Side-chain recognition between a helical minibinder and ThiS

ThiS is a small sulfur-carrier protein of thiamine biosynthesis, here taken from a Thermoproteota archaeon. The site studied combined nonpolar strand residues with a proline-rich loop and several charged side chains.

Target sequence: MRRQVRVRLEGEEVSVDASMRISELMRELGYHPEAHVPVVNGSPAPERMYLSDGDDVRFVRITVHHPGV

Starting binder, 93 residues: SNEDDSDDDREAILRELVKLFRKLVKAIKSGNMSDDDKKDLKKLLKRLAAAIIKLLGGGGEGLEIDFDADDDDISDDEVEKMVKKVEKALKKQ

A model of the two together, with the target as the first chain:
Amino acid sequence: MRRQVRVRLEGEEVSVDASMRISELMRELGYHPEAHVPVVNGSPAPERMYLSDGDDVRFVRITVHHPGV
Amino acid sequence: SNEDDSDDDREAILRELVKLFRKLVKAIKSGNMSDDDKKDLKKLLKRLAAAIIKLLGGGGEGLEIDFDADDDDISDDEVEKMVKKVEKALKKQ
């Protein structure tokens, strides 16, 4: 049985494996580390950080999306 | 999927990154963290600085941040250089 923590991810409450680092979660969810900054509780988070119950997590995009035409 | 969204996205992203960059500089300078966390935050600061400069239209090679050490060994002097380059680029806007 894997221990879970409940966090708010982009405003939605979800369960996350307690053994995941923020960088691993970012990658699992498809957020490219060169294109996003993890923000936990309003502050940029170190990549080796683990999440705790009640954390507010955002992945802030740092690149501009162009329409491609 | 239109150019108006791209311009609004660019300005919104830039504003957020500048806020995060400045918060991160303060945190690193305060020193209230483990050495490992400080190293991780310095790597993140480098990414933020590069992204901010790129968004400001500094894709020209003259504004490229040149950090030749590995990411795990960013000195406090390199941090100050990044801060100066970013703040100078922001003032040119």

The binder's first helix lay against the target's Pro44, Val60 and Ile62, and its second against Val37, Pro46, Glu47 and Arg48. All structures and effects on binding below were computed estimates, not measurements. Each variant was built on and compared with the current lead, the best design up to that point.

The first variant combined R10D, R47E and L55A. Binder Arg10 had no steady contact, Arg47 grazed target Pro33, and Leu55 packed against target Val64. Predicted affinity fell sharply, and no reliable pose emerged. A new carboxylate near target Glu34 and Glu47 may have been repelled, while alanine offered less nonpolar surface.

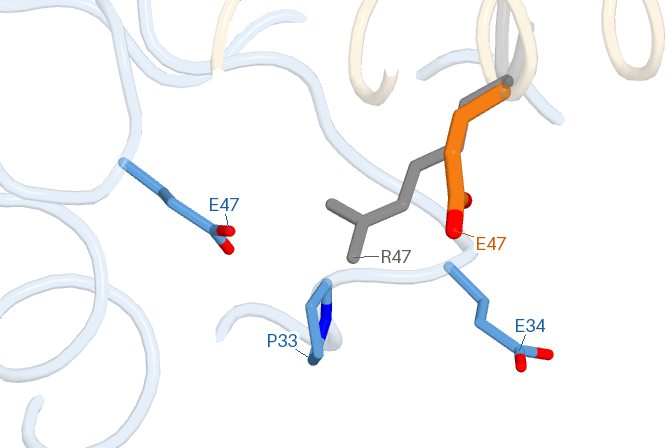
R47E overlaid on the earlier pose near target Pro33, Glu34 and Glu47, with the old side chain gray, the new one orange and target residues blue. Here and below, any dashes link polar atoms that lie close in one sampled model; the discussion ignores those that don't recur across predictions.

S1M and N2L changed binder residues without steady contacts, while L44F replaced a leucine resting on target Val37. This was a far poorer predicted binder, with an uncertain placement. The ring may have been too bulky there.

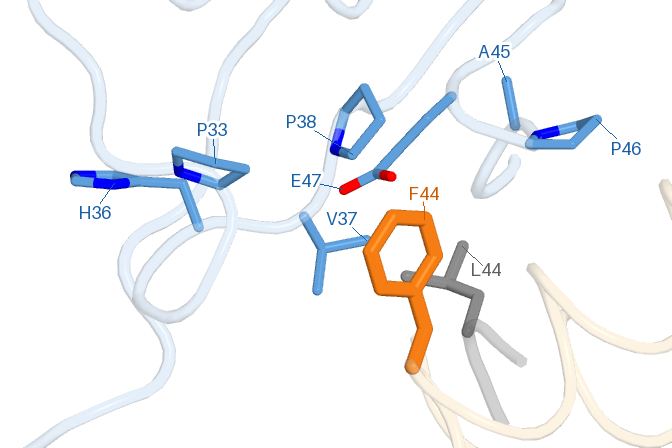
L44F near target Val37, Pro38 and Ala45.

I13L was paired with R47E. Binder Ile13 had brushed target Arg61 and Val64, and Arg47 had brushed Pro33. The variant ranked lower and could not be placed confidently. Charge reversal was again a suspect, although the altered branching at position 13 could have contributed.

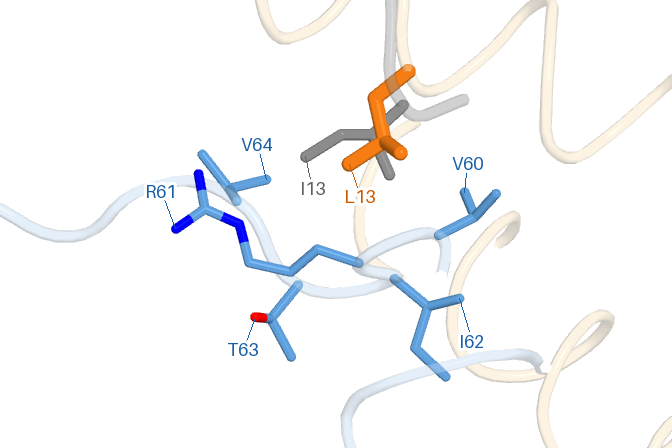
I13L beside target Arg61, Ile62 and Val64.

Next came N2Y, at a binder position without steady contacts, and L48V, where leucine packed against target Val37. Predicted affinity rose. Tyr2 stayed free and Val48 only grazed Val37, while binder Lys23 gained packing on target Pro44. The shorter side chain perhaps let the helices settle more comfortably. Both substitutions were carried forward.

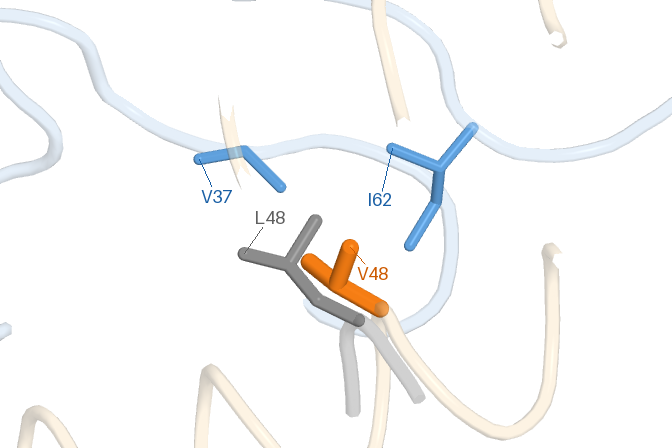
L48V with target Val37 and Ile62.

E16G and L24M altered the first helix, where Glu16 formed a salt bridge with target Arg58 and touched Val60, and Leu24 rested on target Pro44. The pair was predicted to weaken binding greatly, leaving no dependable pose. Glycine removes the side chain and tends to destabilize helices, which may have mattered.

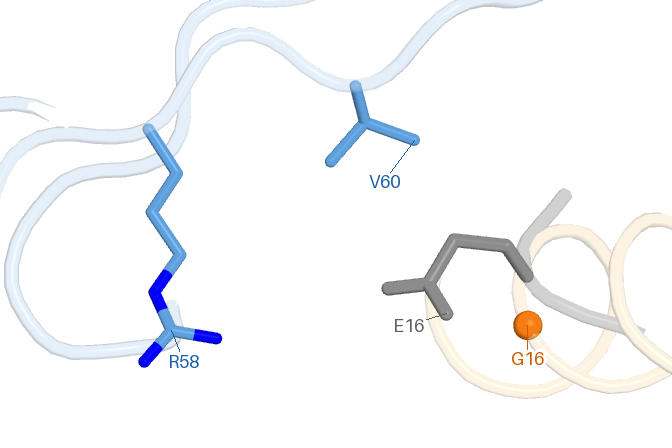
E16G near target Arg58 and Val60.

L41M and R47K replaced a binder leucine on target Pro46 and an arginine now hydrogen-bonded to the backbone of target Pro33. The ranking was essentially unchanged, and the lead stayed. Met41 reached both Pro44 and Pro46, while Lys47 bonded to the Pro33 and His36 backbone and touched Ile62. Preserving nonpolar character and positive charge apparently sufficed.

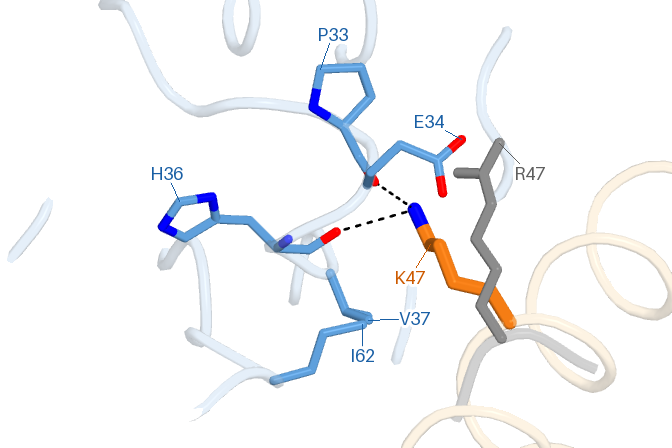
R47K among target Pro33, His36 and Ile62.

L20F and L41Q changed two binder leucines, the first lying on target Val37, Pro44 and Val60, the second on Pro46. The variant was expected to be a much weaker binder. Phe20 traded Val37 for Val39, and Gln41 kept Pro46 while bonding to the Pro44 backbone. Despite gains elsewhere, binder Glu16 left Val60 and Asp40 lost its hydrogen bond to the target Arg48 backbone. Added bulk or buried polarity may have shifted the helices.

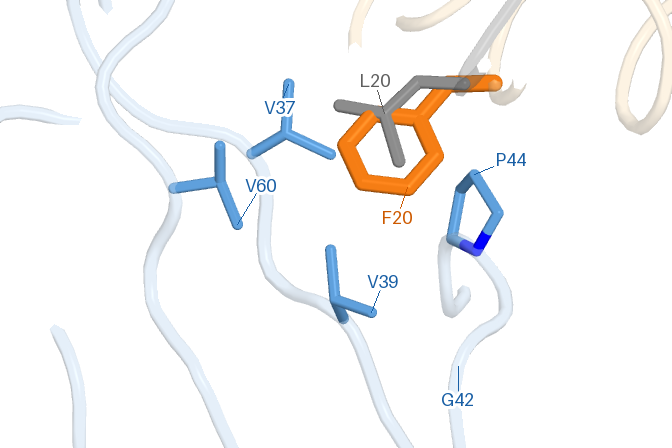
L20F among target Val37, Val39, Pro44 and Val60.

E16D shortened the binder's partner for target Arg58, and D40V replaced an aspartate that engaged target Arg48 through both a salt bridge and a backbone hydrogen bond. Predicted affinity dropped steeply, with no trustworthy pose. Valine could supply neither interaction, a plausible cause, though Asp16 may also have fitted poorly.

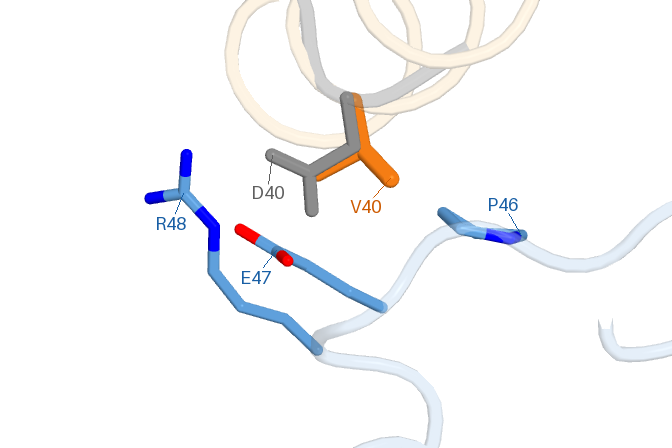
D40V overlaid on the earlier pose beside target Pro46, Glu47 and Arg48.

E3L changed a binder residue lacking steady contacts, and D36E lengthened another salt-bridge partner of target Arg48. Predicted affinity held about level, and neither was kept. Glu36 still packed on Arg48 without the bridge, and binder Glu16 lost its Arg58 and Val60 contacts. These interactions therefore seemed individually dispensable.

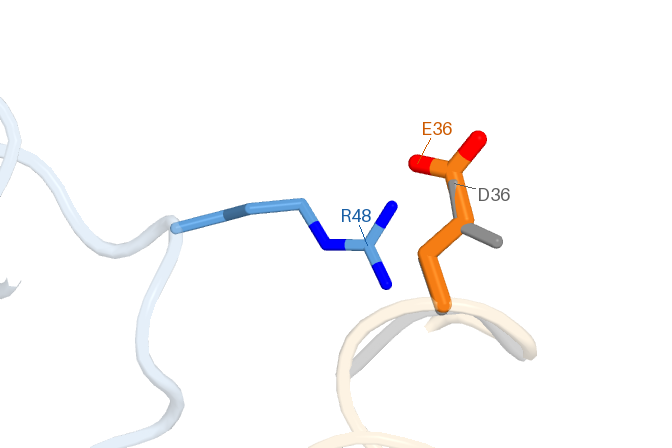
D36E next to target Arg48.

L20M revisited the binder leucine on target Val37, Pro44 and Val60, together with K54G at a position without steady contacts. The result was a poorer predicted binder. Met20 kept the same partners, and although the bridge from binder Glu16 to target Arg58 lapsed, the contacts explained little. Methionine's flexibility or a helical glycine may have been costly.

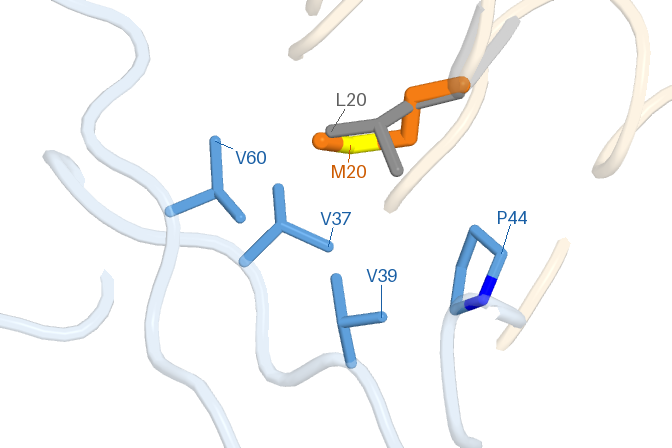
L20M with target Val37, Pro44 and Val60.

I13V and L44V trimmed binder residues that packed on target Ile62 and Val64, and on Val37, respectively. This variant ranked lower. Val44 retained Val37, but Val13 merely skimmed Val64. Binder Arg47 gained a salt bridge to target Glu47, while Glu16 lost its own. Thinner nonpolar packing was a likely reason.

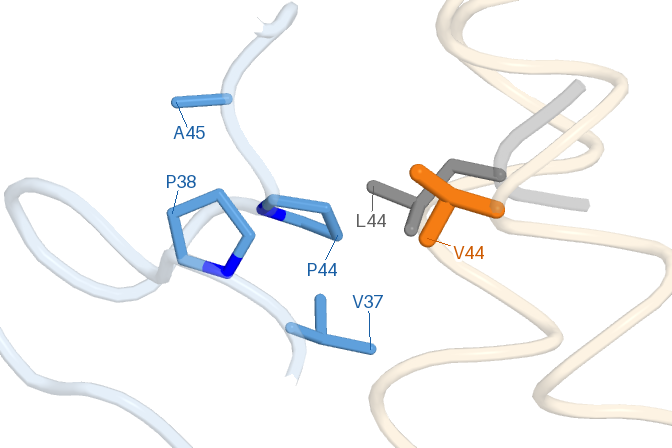
L44V near target Val37 and Pro38.

L20Y, D37P and L41F replaced the binder leucine on target Val37, Pro44 and Val60 and two residues resting on Pro46. Together they were predicted to weaken binding severely, and the pose was unresolved. Two added rings could have crowded the interface, and proline could have distorted the second helix.

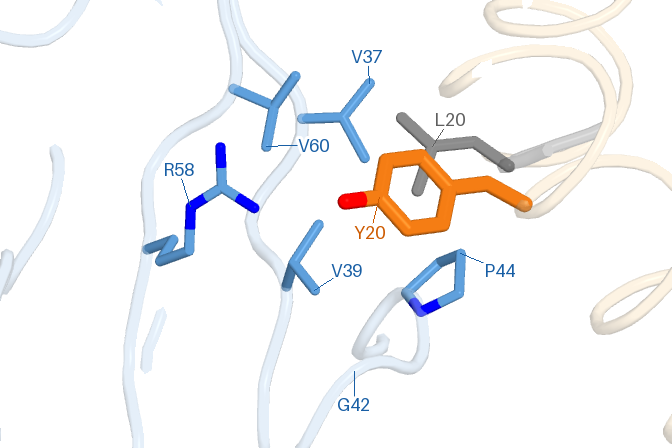
L20Y among target Val37, Pro44 and Val60.

K23Q came with K39M. Binder Lys23 had bonded to the target Gly42 backbone and packed on Pro44, while Lys39 barely reached target Arg48. The variant ranked alongside the current lead without replacing it. Gln23 preserved both contacts and Met39 made no steady one, suggesting that neither positive charge was needed.

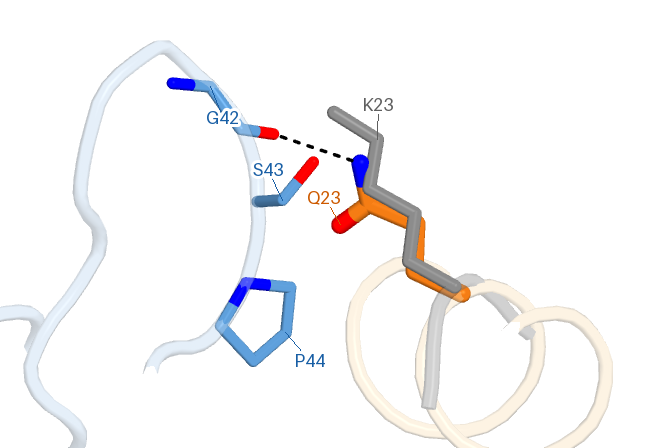
K23Q beside target Gly42 and Pro44.

K23R, L41S and R47E altered the binder's contacts with target Gly42 and Pro44, with Pro46, and with the Pro33 backbone, respectively. A much weaker binder was expected, and no convincing pose was found. Serine would cover little of Pro46, and glutamate cannot donate arginine's hydrogen bond, so Arg23 could not be judged separately.

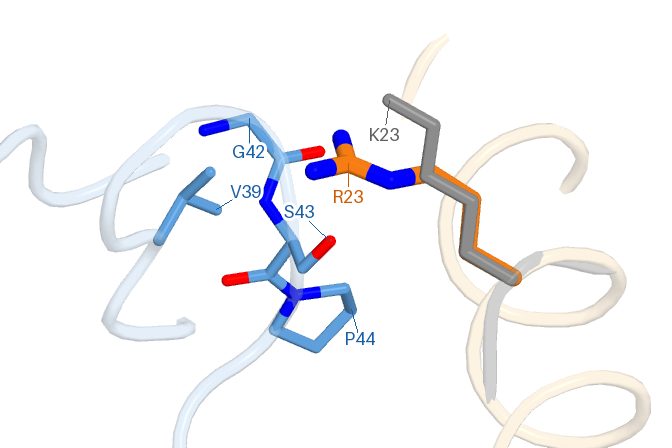
K23R overlaid on the earlier pose near target Gly42 and Pro44.

D36N neutralized a binder partner of target Arg48, and V48T put a hydroxyl on the binder valine grazing target Val37. Predicted affinity fell far. Asn36 hydrogen-bonded to Arg48, and Thr48 still grazed Val37. Since D36E had lost the same salt bridge harmlessly, the cost more likely lay in losing the charge altogether or placing a polar group in nonpolar surroundings.

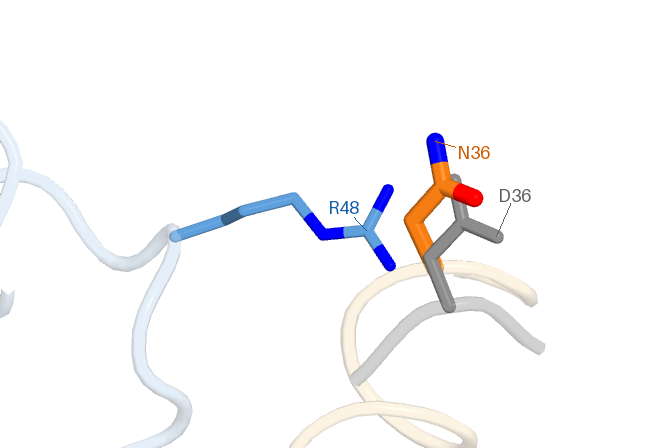
D36N next to target Arg48.

E3H, at a binder position without steady contacts, accompanied L17F, where leucine packed on target Ile62. This was a better predicted binder and became the current lead. His3 stayed free, Phe17 spanned Ile62 and Val64, and binder Arg47 gained packing on target Glu34. The ring probably covered more nonpolar surface, though it was not tested alone.

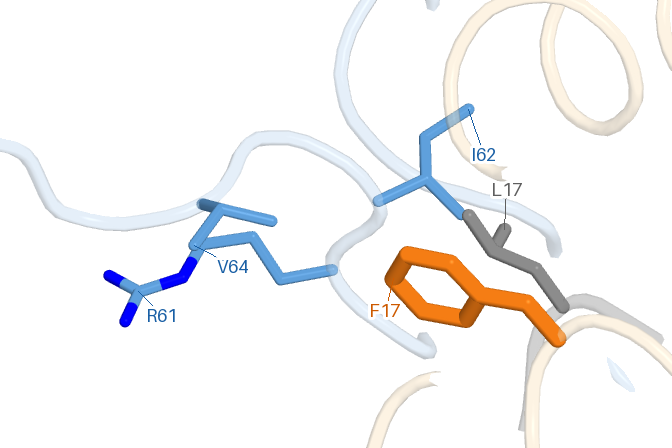
L17F against target Ile62 and Val64.

K23L, M33Y and D37E followed. Binder Lys23 had engaged target Gly42 and Pro44, Met33 had no steady contact, and Asp37 touched target Pro46. The trio was predicted to strengthen binding and was kept. Leu23 gave up the hydrogen bond but retained Pro44, Tyr33 packed on Pro46 and Met49, and Glu37 reached Pro46, Arg48 and Met49. Broader coverage of this target loop plausibly explained the gain.

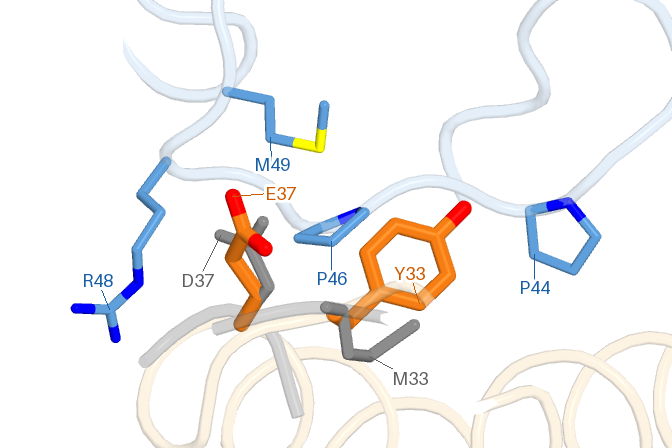
D37E and M33Y around target Pro46, Arg48 and Met49.

That variant was the best overall, ranking far above the start with a confidently modelled interface. It carried N2Y, E3H, L17F, K23L, M33Y, D37E and L48V.

Final binder: SYHDDSDDDREAILREFVKLFRLLVKAIKSGNYSDDEKKDLKKLLKRVAAAIIKLLGGGGEGLEIDFDADDDDISDDEVEKMVKKVEKALKKQ

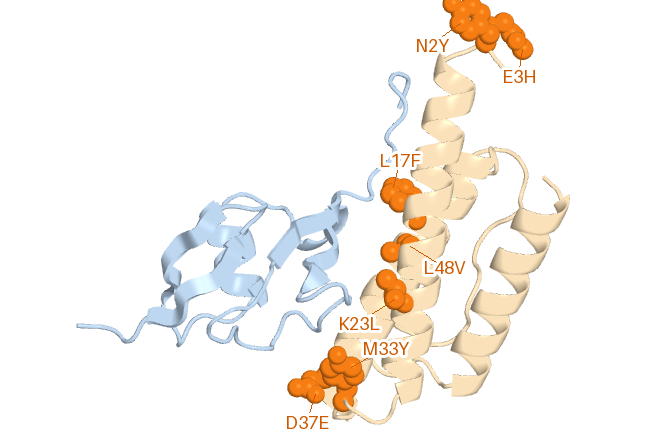
The final complex, with the target pale blue, the binder pale orange and side chains differing from the start as orange spheres.

Because substitutions always came in groups, the preferences at single positions remained inferences. The predictions favored a closely fitted nonpolar face on the binder: Leu20 and Leu44 on target Val37, Leu23 and Leu24 on Pro44, and leucine or methionine at 41 on Pro46. Binder Phe17, Val48, Ala51 and Leu55 covered target Ile62 and Val64, while Tyr33 extended the interface to Met49. Around this face, they favored acidic residues at binder positions 36, 37 and 40 for target Arg48, and arginine or lysine at 47 for the target Pro33 backbone.

The predictions disfavored variants with rings at binder positions 20, 41 or 44, polar groups at 41 or 48, or glutamate at 47. The same held for those that shortened Ile13, Leu44 or Leu55, neutralized Asp36 or Asp40, or put glycine or proline into the helices.